A minibinder against a response regulator receiver protein from Chthoniobacter flavus

Target sequence: MKASRRSRKRRTRILLVEDHENTLRVLATALRNRGHLVTAVGTMRLALEAIQDGVMDLIVCDIGLPDGDGWQLMEIAQTHHRVAGIAMSGFGSPSDLKRSAAAGFSTHLVKPFDPDELYTAIGSLMPSADGTE

Starting binder sequence: EKLTRKEIAEKVEEKLKKKYPDAELKIKFFDDDDGEILVFVILKEKVSPGNYEKYSVAFTAEQVDNVEDIYELQRRRQRR

Computed backbone of the complex, before any changes:
């Protein structure tokens, strides 16, 4: 599909799930500065509420959450609508990567990562809107 | 008491390098909508020859004097 010559692309709606407050603020700020619409929450319960309240294009989610795990969250989210997913975890063993893929995550980022790695992962999952045509 | 980004970076280097002298640090700054300086630090520790562990810490400029304690808490959380 050919992209428009102008910036008519809707902003990507991102659900960001991170239980550490300052990390959540950093990542939300970084993604908003990139032009994304970010709903930032600290728990699985709040993430599920956000998924039920509206359509998200992308979930960026910690696997380790205080009230559950991000794999379960992604599995549930996909029953509501088609949504892309990026997992964040302190672990990146082959079994962790396989588990993330099985849950429906397209990408598994091992913490800590540079926010630039997150931008790259998002660009790979979302259609380009640049006007290079 | 408002520190510059340079002063924040110097404090982070001093405090974390004192405890982790062989660590490599990468420090990034973000300005939120309220004008607060948010700080993101990646610390890379050598645990054995050729083996590294990475940790991150996120904090506000006002918390910089507590960065060592914040780092230890965040470090434990990342291992989950």
């Amino acid at each position: 599909m050919k992209a428009s010559r102008r910036s008519r692309k809707r902003r990507t709606r991102i659900l960001l799930v991170e239980d550490h407050e300052n990390t959540l603020r950093v990542l939300a700020t970084a993604l908003r500065n990139r032009g994304h619409l970010v709903t930032a929450v600290g728990t699985m319960r709040l993430a599920l509420e956000a998924i039920q309240d509206g359509v998200m294009d992308l979930i960026v989610c910690d696997i380790g959450l205080p009230d559950g795990d991000g794999w379960q969250l992604m599995e549930i989210a996909q029953t509501h609508h088609r949504v892309a997913g990026i997992a964040m975890s302190g672990f990146g063993s082959p079994s962790d990567l396989k588990r993330s893929a099985a849950a429906g995550f397209s990408t598994h980022l091992v913490k800590p990562f540079d926010p630039d790695e997150l931008y790259t992962a998002i660009g790979s999952l979302m259609p380009s809107a640049d006007g290079t045509e | 008491e408002k520190l510059t980004r340079k002063e924040i970076a110097e404090k982070v280097e001093e405090k974390l390098k004192k405890k982790y002298p062989d660590a490599e640090l990468k420090i990034k700054f973000f300005d939120d909508d309220d004008g607060e300086i948010l700080v993101f630090v990646i610390l890379k520790e050598k645990v054995s020859p050729g083996n590294y562990e990475k940790y991150s810490v996120a904090f506000t400029a006002e918390q910089v004097d507590n960065v060592e304690d914040i780092y230890e808490l965040q470090r434990r959380r990342q291992r989950r």

The target is a response regulator receiver protein from Chthoniobacter flavus, possibly a single domain of it. The site includes a helix carrying N22, T23, R25, V26, T29, A30 and N33, with D19 and H20 in the loop before it. A second segment of the target contributes P112, F113, D114 and P115. Between them, V26, A30 and P115 offer a nonpolar surface with charged and polar groups around it.

The binder has 80 residues and meets this site mainly with three strands, while its second helix reaches target H20. Each mutant is made from the best design so far, called the parent, and compared with it; all mutations are in the binder. The structures and the effects on binding described here are all computational predictions, and none is a measurement.

1. Y55F leaves predicted binding unchanged. This strand 3 residue only grazes target P112, as either tyrosine or phenylalanine, so the hydroxyl appears to add little to the interface. The starting design remains the parent.

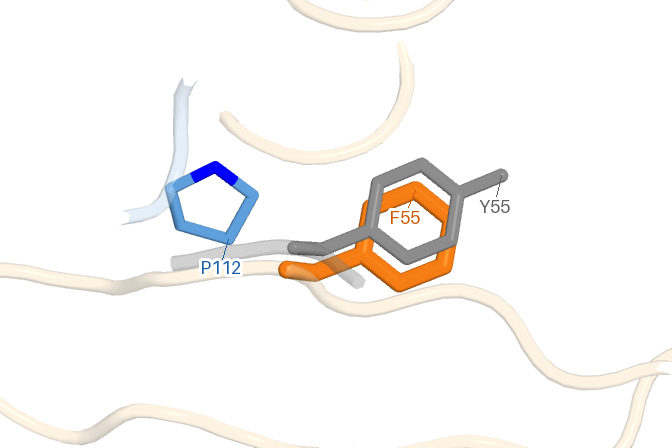
Y55F beside target P112, with the old side chain in gray, the new one in orange and the target in blue. The close-ups each come from a single predicted structure, whose polar contacts are dashed; the text follows the consensus of the predictions, so the two can differ.

2. With E36A, predicted affinity stays about the same. Binder E36, on strand 2, forms a salt bridge with target R25, which alanine hardly reaches. That bridge seems dispensable, perhaps because binder D32 also pairs with the arginine in the parent. The mutation is not kept.

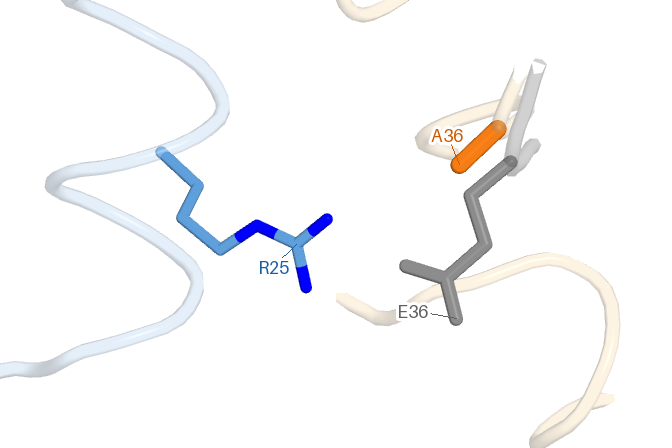
E36A shown with target R25.

3. F59V is about as likely to bind as the parent, by the model. Position 59, on strand 3, has only marginal contact with target N22 before and after. Exchanging the ring for a small branched side chain evidently removes little from the interface, and the parent stands.

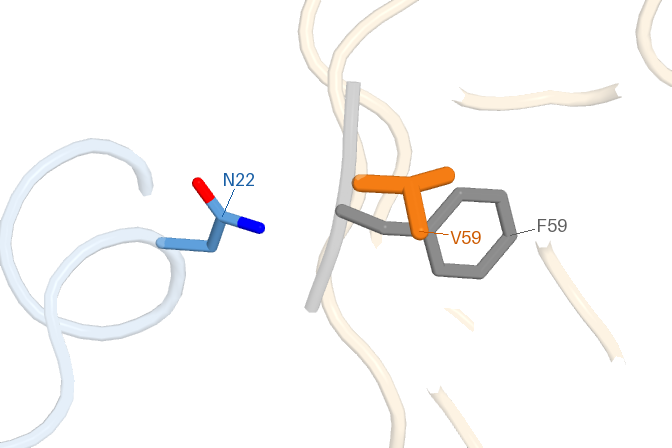
F59V shown with target N22.

4. R80L is predicted neither to boost nor to diminish binding. The binder's last residue lies in a loop and just brushes target F91. Leucine could in principle pack against that ring, but it makes no more contact than arginine does and is not carried forward.

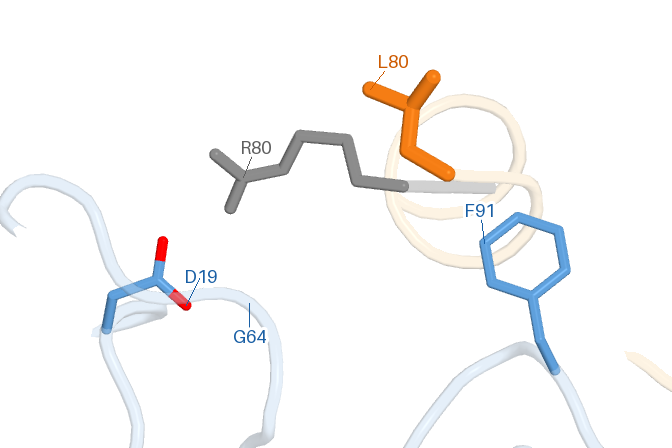
R80L with target D19, G64 and F91.

5. K26R makes no appreciable difference to predicted binding. On strand 1, lysine and arginine each form a salt bridge with target D114, so the two positive side chains look interchangeable here. The parent keeps its lysine.

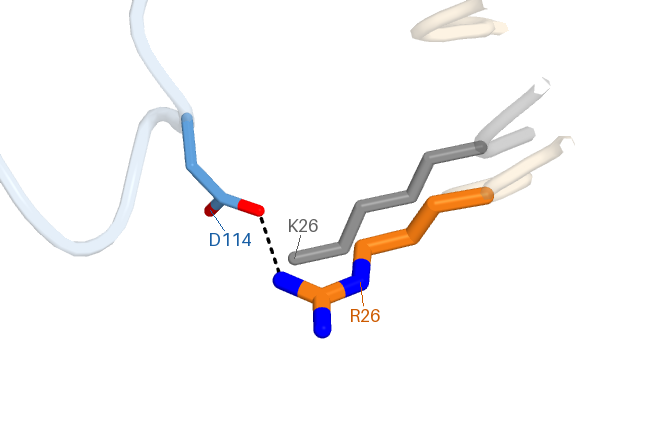
K26R shown with target D114.

6. K28F is expected to be a stronger binder. In the parent, this strand 1 lysine lies against target D114 and forms salt bridges with target D114 and D116. Phenylalanine gives up the charge pairing, stays against D114 and adds packing on target P115. Aromatic rings sit well on proline, and exposed salt bridges often yield little because water competes for the charges, which may explain why the exchange pays. This mutant becomes the parent.

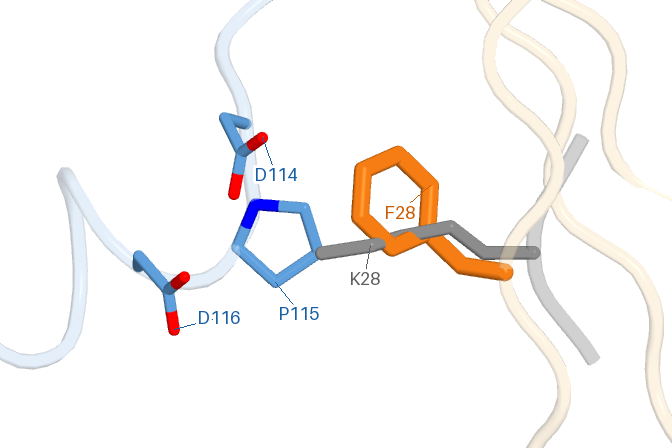
K28F with target D114, P115 and D116.

7. F30L+D31E+E36W greatly reduces predicted binding. In the parent, binder F30 on strand 1 covers target V26, A30 and P115, its neighbor D31 skims target T29 and N33, and binder E36 pairs with target R25. The mutant cannot be placed reliably on the target, so its contacts are unknown. Losing the aromatic cover is a plausible cause, as is fitting a bulky tryptophan where alanine is tolerated, but the effects cannot be separated. None of the mutations is kept.

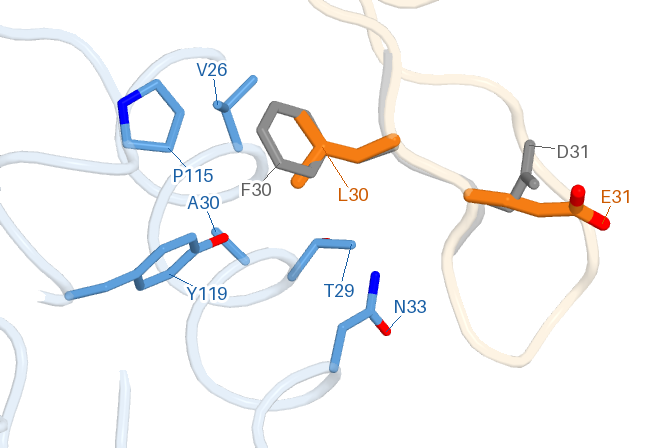
F30L and D31E with target V26, T29, A30, N33, P115 and Y119.

8. For K15A, predicted binding is unchanged. The position is on helix 1, and neither lysine nor alanine makes lasting contact with the target, which fits the neutral result. The K28F design remains the parent.

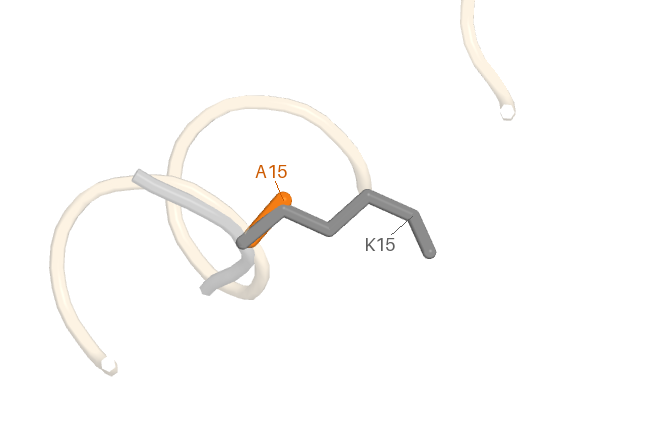
K15A, with no target residue near enough to draw.

9. D31W+V39I+F59H is less likely to bind, by the model. The mutations fall on strands 1, 2 and 3, and their contacts are slight both before and after: position 31 with target T29 and N33, position 39 with target V26, and position 59 with target N22. These contacts do not explain the loss, and no single mutation can be blamed. The parent is retained.

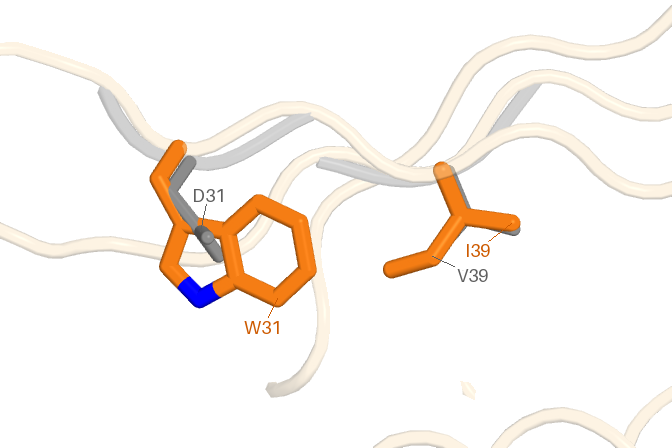
D31W and V39I, with no target residue close enough to show.

10. K26W+K54A+A58N has a far lower predicted affinity. In the parent, binder K26 pairs with target D114, and binder K54 on strand 3 rests on target P112. Further along that strand, A58 makes a backbone hydrogen bond to target N22 and fits against target N22 and T23. No dependable bound arrangement emerges for the mutant. Asparagine may crowd a close approach that alanine allows, though the loss of either lysine could also matter. The set is dropped.

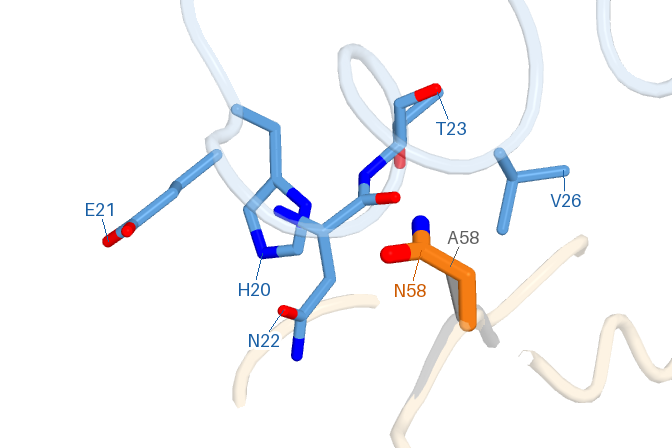
A58N, with the mutant laid onto the parent's pose, among target H20, E21, N22, T23 and V26.

11. F28P+E36D+I42V is predicted to diminish binding sharply. The parent has F28 against target D114 and P115, E36 paired with target R25, and I42 on strand 2 against target P112 and D114. The mutant's position on the target is too uncertain to assign contacts. Proline removes the aromatic ring and the backbone NH that a strand uses for pairing, making it a reasonable suspect, but both other side chains are shortened at the same time. The parent stands.

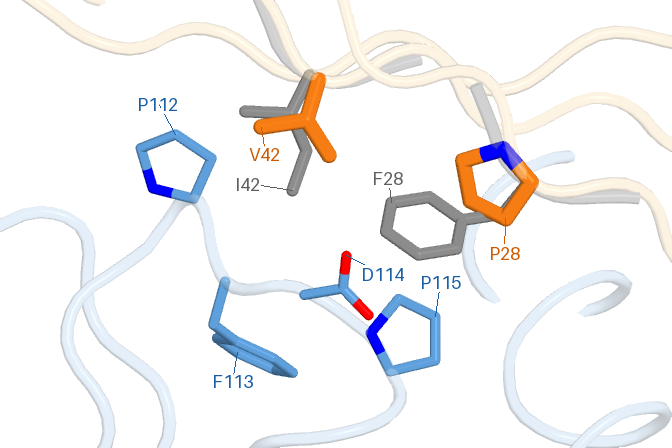
I42V and F28P with target P112, F113, D114 and P115.

12. L38K+Y55F+R77N is expected to be a much weaker binder. Binder L38, on strand 2, lies across target R25, V26 and T29 in the parent, while binder R77, on helix 2, forms a salt bridge with target D19 and leans on target H20. The model finds no convincing placement for the mutant. Since Y55F alone is neutral in mutant 1, suspicion falls on the other two: lysine would bring a positive charge near target R25, and asparagine cannot keep the salt bridge. Nothing is carried forward.

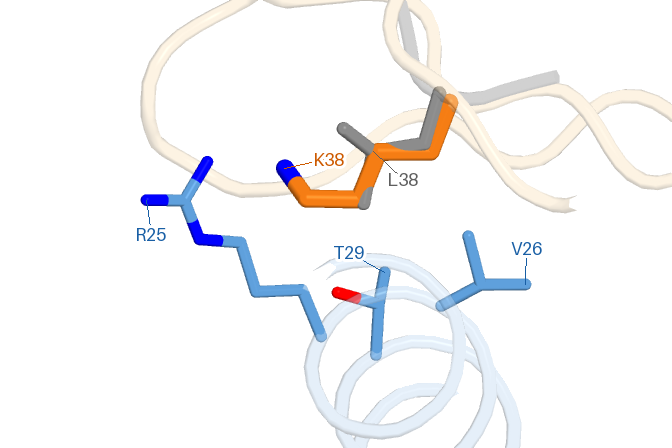
L38K with target R25, V26 and T29.

13. K18A leaves predicted affinity where it is. Like position 15, this helix 1 position has no persistent contact with the target as lysine or as alanine, so its charge seems to matter little. The parent does not change.

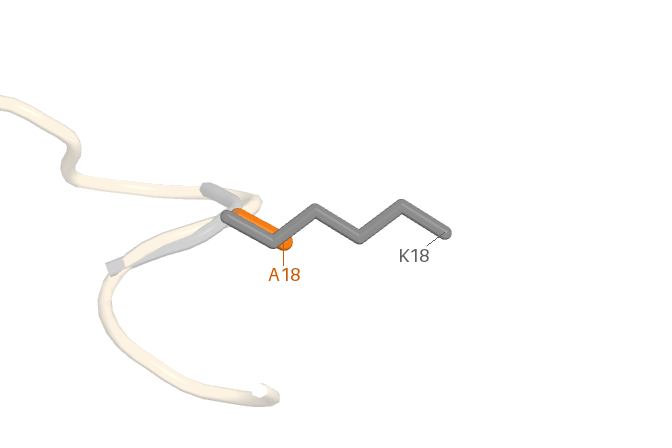
K18A, with no target residue within drawing range.

14. With V12A+S48G+E53K, predicted binding is improved. The positions are on helix 1, strand 2 and strand 3, respectively, and none holds a steady contact with the target before or after, so the contacts do not account for the gain. An indirect effect on the binder's fold or charge is possible, but no mutation can be credited alone. All three join K28F in the new parent.

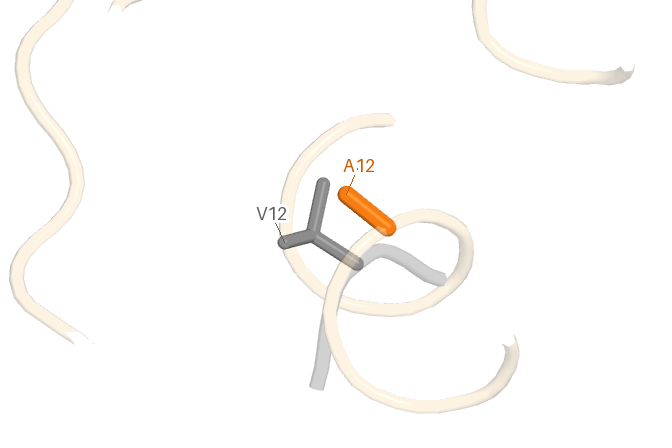
V12A, with no target residue near enough to appear.

15. K15A+F40Y+T60P is expected to bind about as well as the parent. On strand 2, Y40 retains the phenylalanine's packing on target V26 and P115 and adds a hydrogen bond to the backbone of target F113. Position 60 on strand 3 still only grazes target N22 and R25, and position 15 still has no stable contact. Elsewhere, binder D31 gains a backbone hydrogen bond to target N33, while hydrogen bonds from binder Q63 to target N22 and from binder Q74 to target H20 disappear. The gains and losses may cancel, or each may be small. The mutant is not adopted.

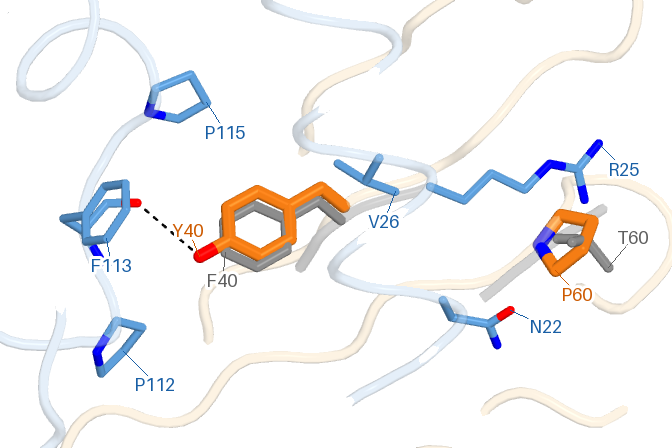
F40Y and T60P with target N22, R25, V26, P112, F113 and P115.

16. T60Q lowers predicted affinity. Glutamine packs against target R25, where threonine has only glancing contact with target N22 and R25, and binder D31 again gains its backbone hydrogen bond to target N33. However, binder A58 loses its packing on target T23, and binder Q74 loses its hydrogen bond to target H20. The Q74 bond also goes in the neutral mutant 15, which has proline at position 60, so the disturbance at A58 is the likelier explanation. The parent keeps T60.

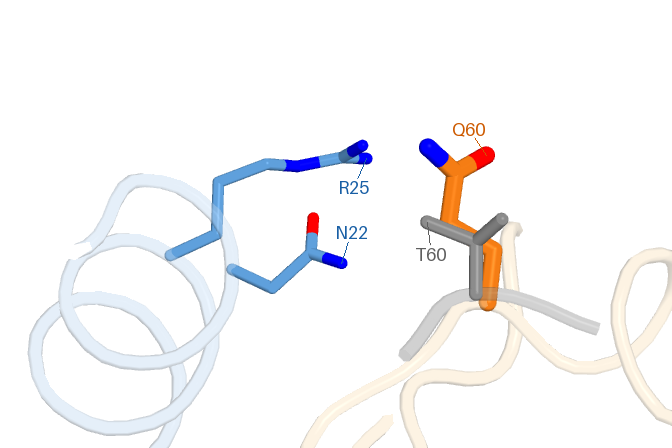
T60Q with target N22 and R25.

17. F40Y on its own leaves predicted binding unchanged. The ring stays on target V26 and P115, and the hydrogen bond to the backbone of target F113 appears again. A hydroxyl must shed water to make such a bond, which may be why it brings no net benefit. The parent retains F40.

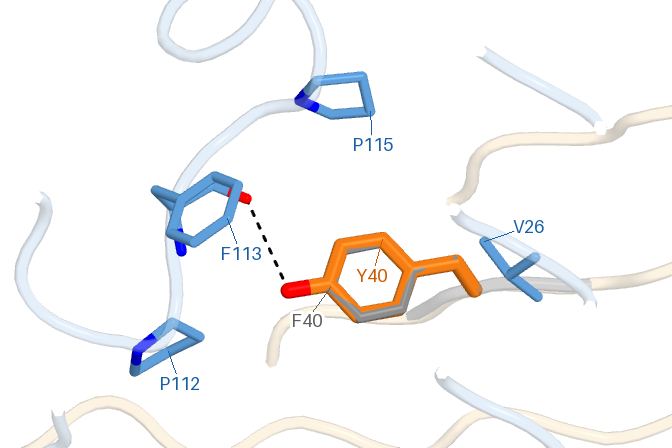
F40Y with target V26, P112, F113 and P115.

18. F28S+D31T+V39G is far less likely to bind, by the model. Serine at binder position 28 loses the packing on target D114 and P115 and makes no lasting contact in its place. Position 31 remains at the fringe of target T29 and N33, as does position 39 at target V26. Loss of the ring fits the lesson of mutant 6, although glycine may also loosen strand 2, and their shares cannot be separated. The mutations are discarded.

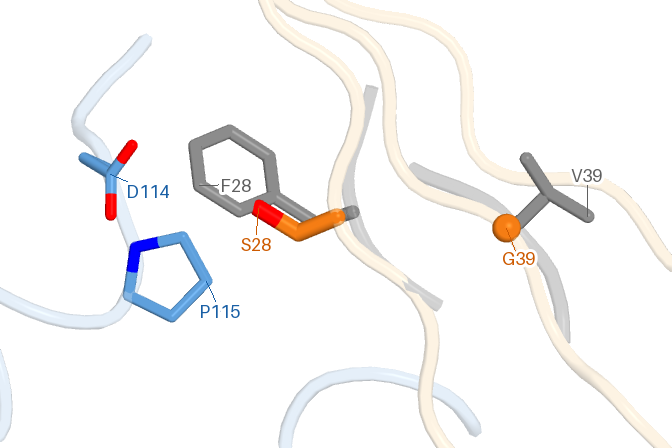
F28S and V39G with target D114 and P115.

19. For A58L+Q74H+Q78M, predicted binding is greatly reduced. In the parent, binder A58 sits against target N22 and T23. On helix 2, binder Q74 hydrogen-bonds to and rests on target H20, and binder Q78 scarcely reaches target P112. The mutant yields no trustworthy complex. As in mutant 10, a larger residue at position 58 may hold strand 3 off the target, but the helix mutations could contribute too. The parent stands.

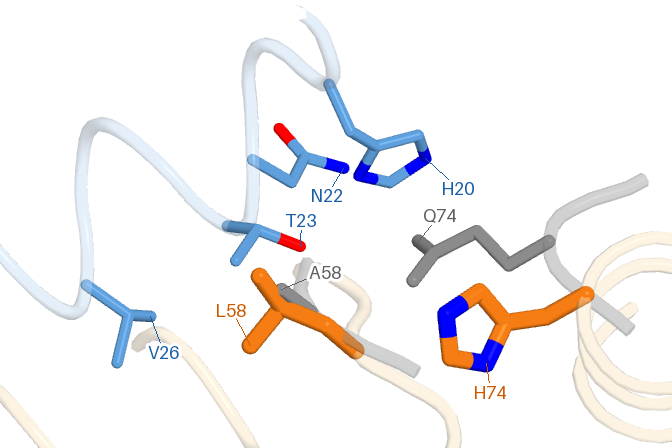
A58L and Q74H with target H20, N22, T23 and V26.

The best design is mutant 14, which carries V12A+K28F+S48G+E53K relative to the start. Its predicted binding is far better than that of the starting design, and its interface is modelled with confidence.

Final binder sequence: EKLTRKEIAEKAEEKLKKKYPDAELKIFFFDDDDGEILVFVILKEKVGPGNYKKYSVAFTAEQVDNVEDIYELQRRRQRR

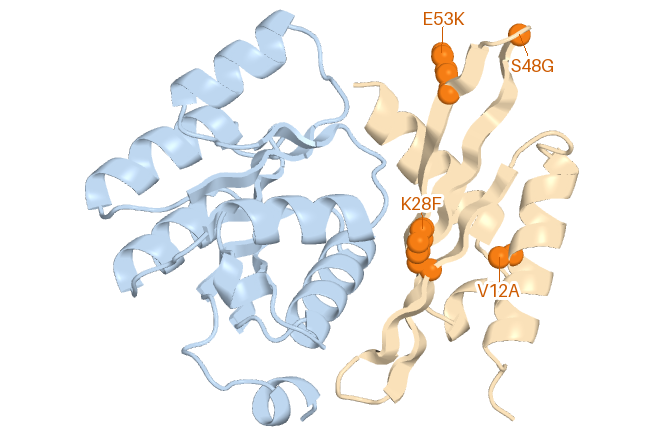
The whole final complex, with the target in pale blue, the binder in pale orange and the side chains that differ from the start as orange spheres.

The predictions favor a binder that lays a nonpolar sheet face over target V26 and P115 and their neighbors. Binder F28, F30, L38 and F40 form that face. The clearest evidence is at position 28, where phenylalanine outperforms a salt-bridging lysine, and at position 40, where phenylalanine and tyrosine serve equally. Support for keeping F30 and L38 comes from their contacts and from combined mutants. The same is true of a small residue at binder position 58, where strand 3 hydrogen-bonds to target N22 and fits against target T23.

Around this center, the favored design pairs a positive residue at 26, where lysine or arginine will do, with target D114, and pairs D32 and E36 with target R25, although E36 is dispensable in the starting design. Binder K54 and S56 rest on target P112, binder Q63 hydrogen-bonds to target N22, and binder Q74 and R77 meet target H20, with R77 also bridging to target D19. None of these last five is tested alone. The predictions also favor binder A12, G48 and K53 as a set, for reasons the contacts do not reveal.

The predictions argue against glutamine at binder position 60. Less directly, they disfavor combinations that remove the ring at 28 or 30, put a charge at 38 or enlarge 58. An added contact or hydrogen bond does not by itself raise predicted affinity, and the one gain traceable to a single mutation comes with aromatic packing against target D114 and P115.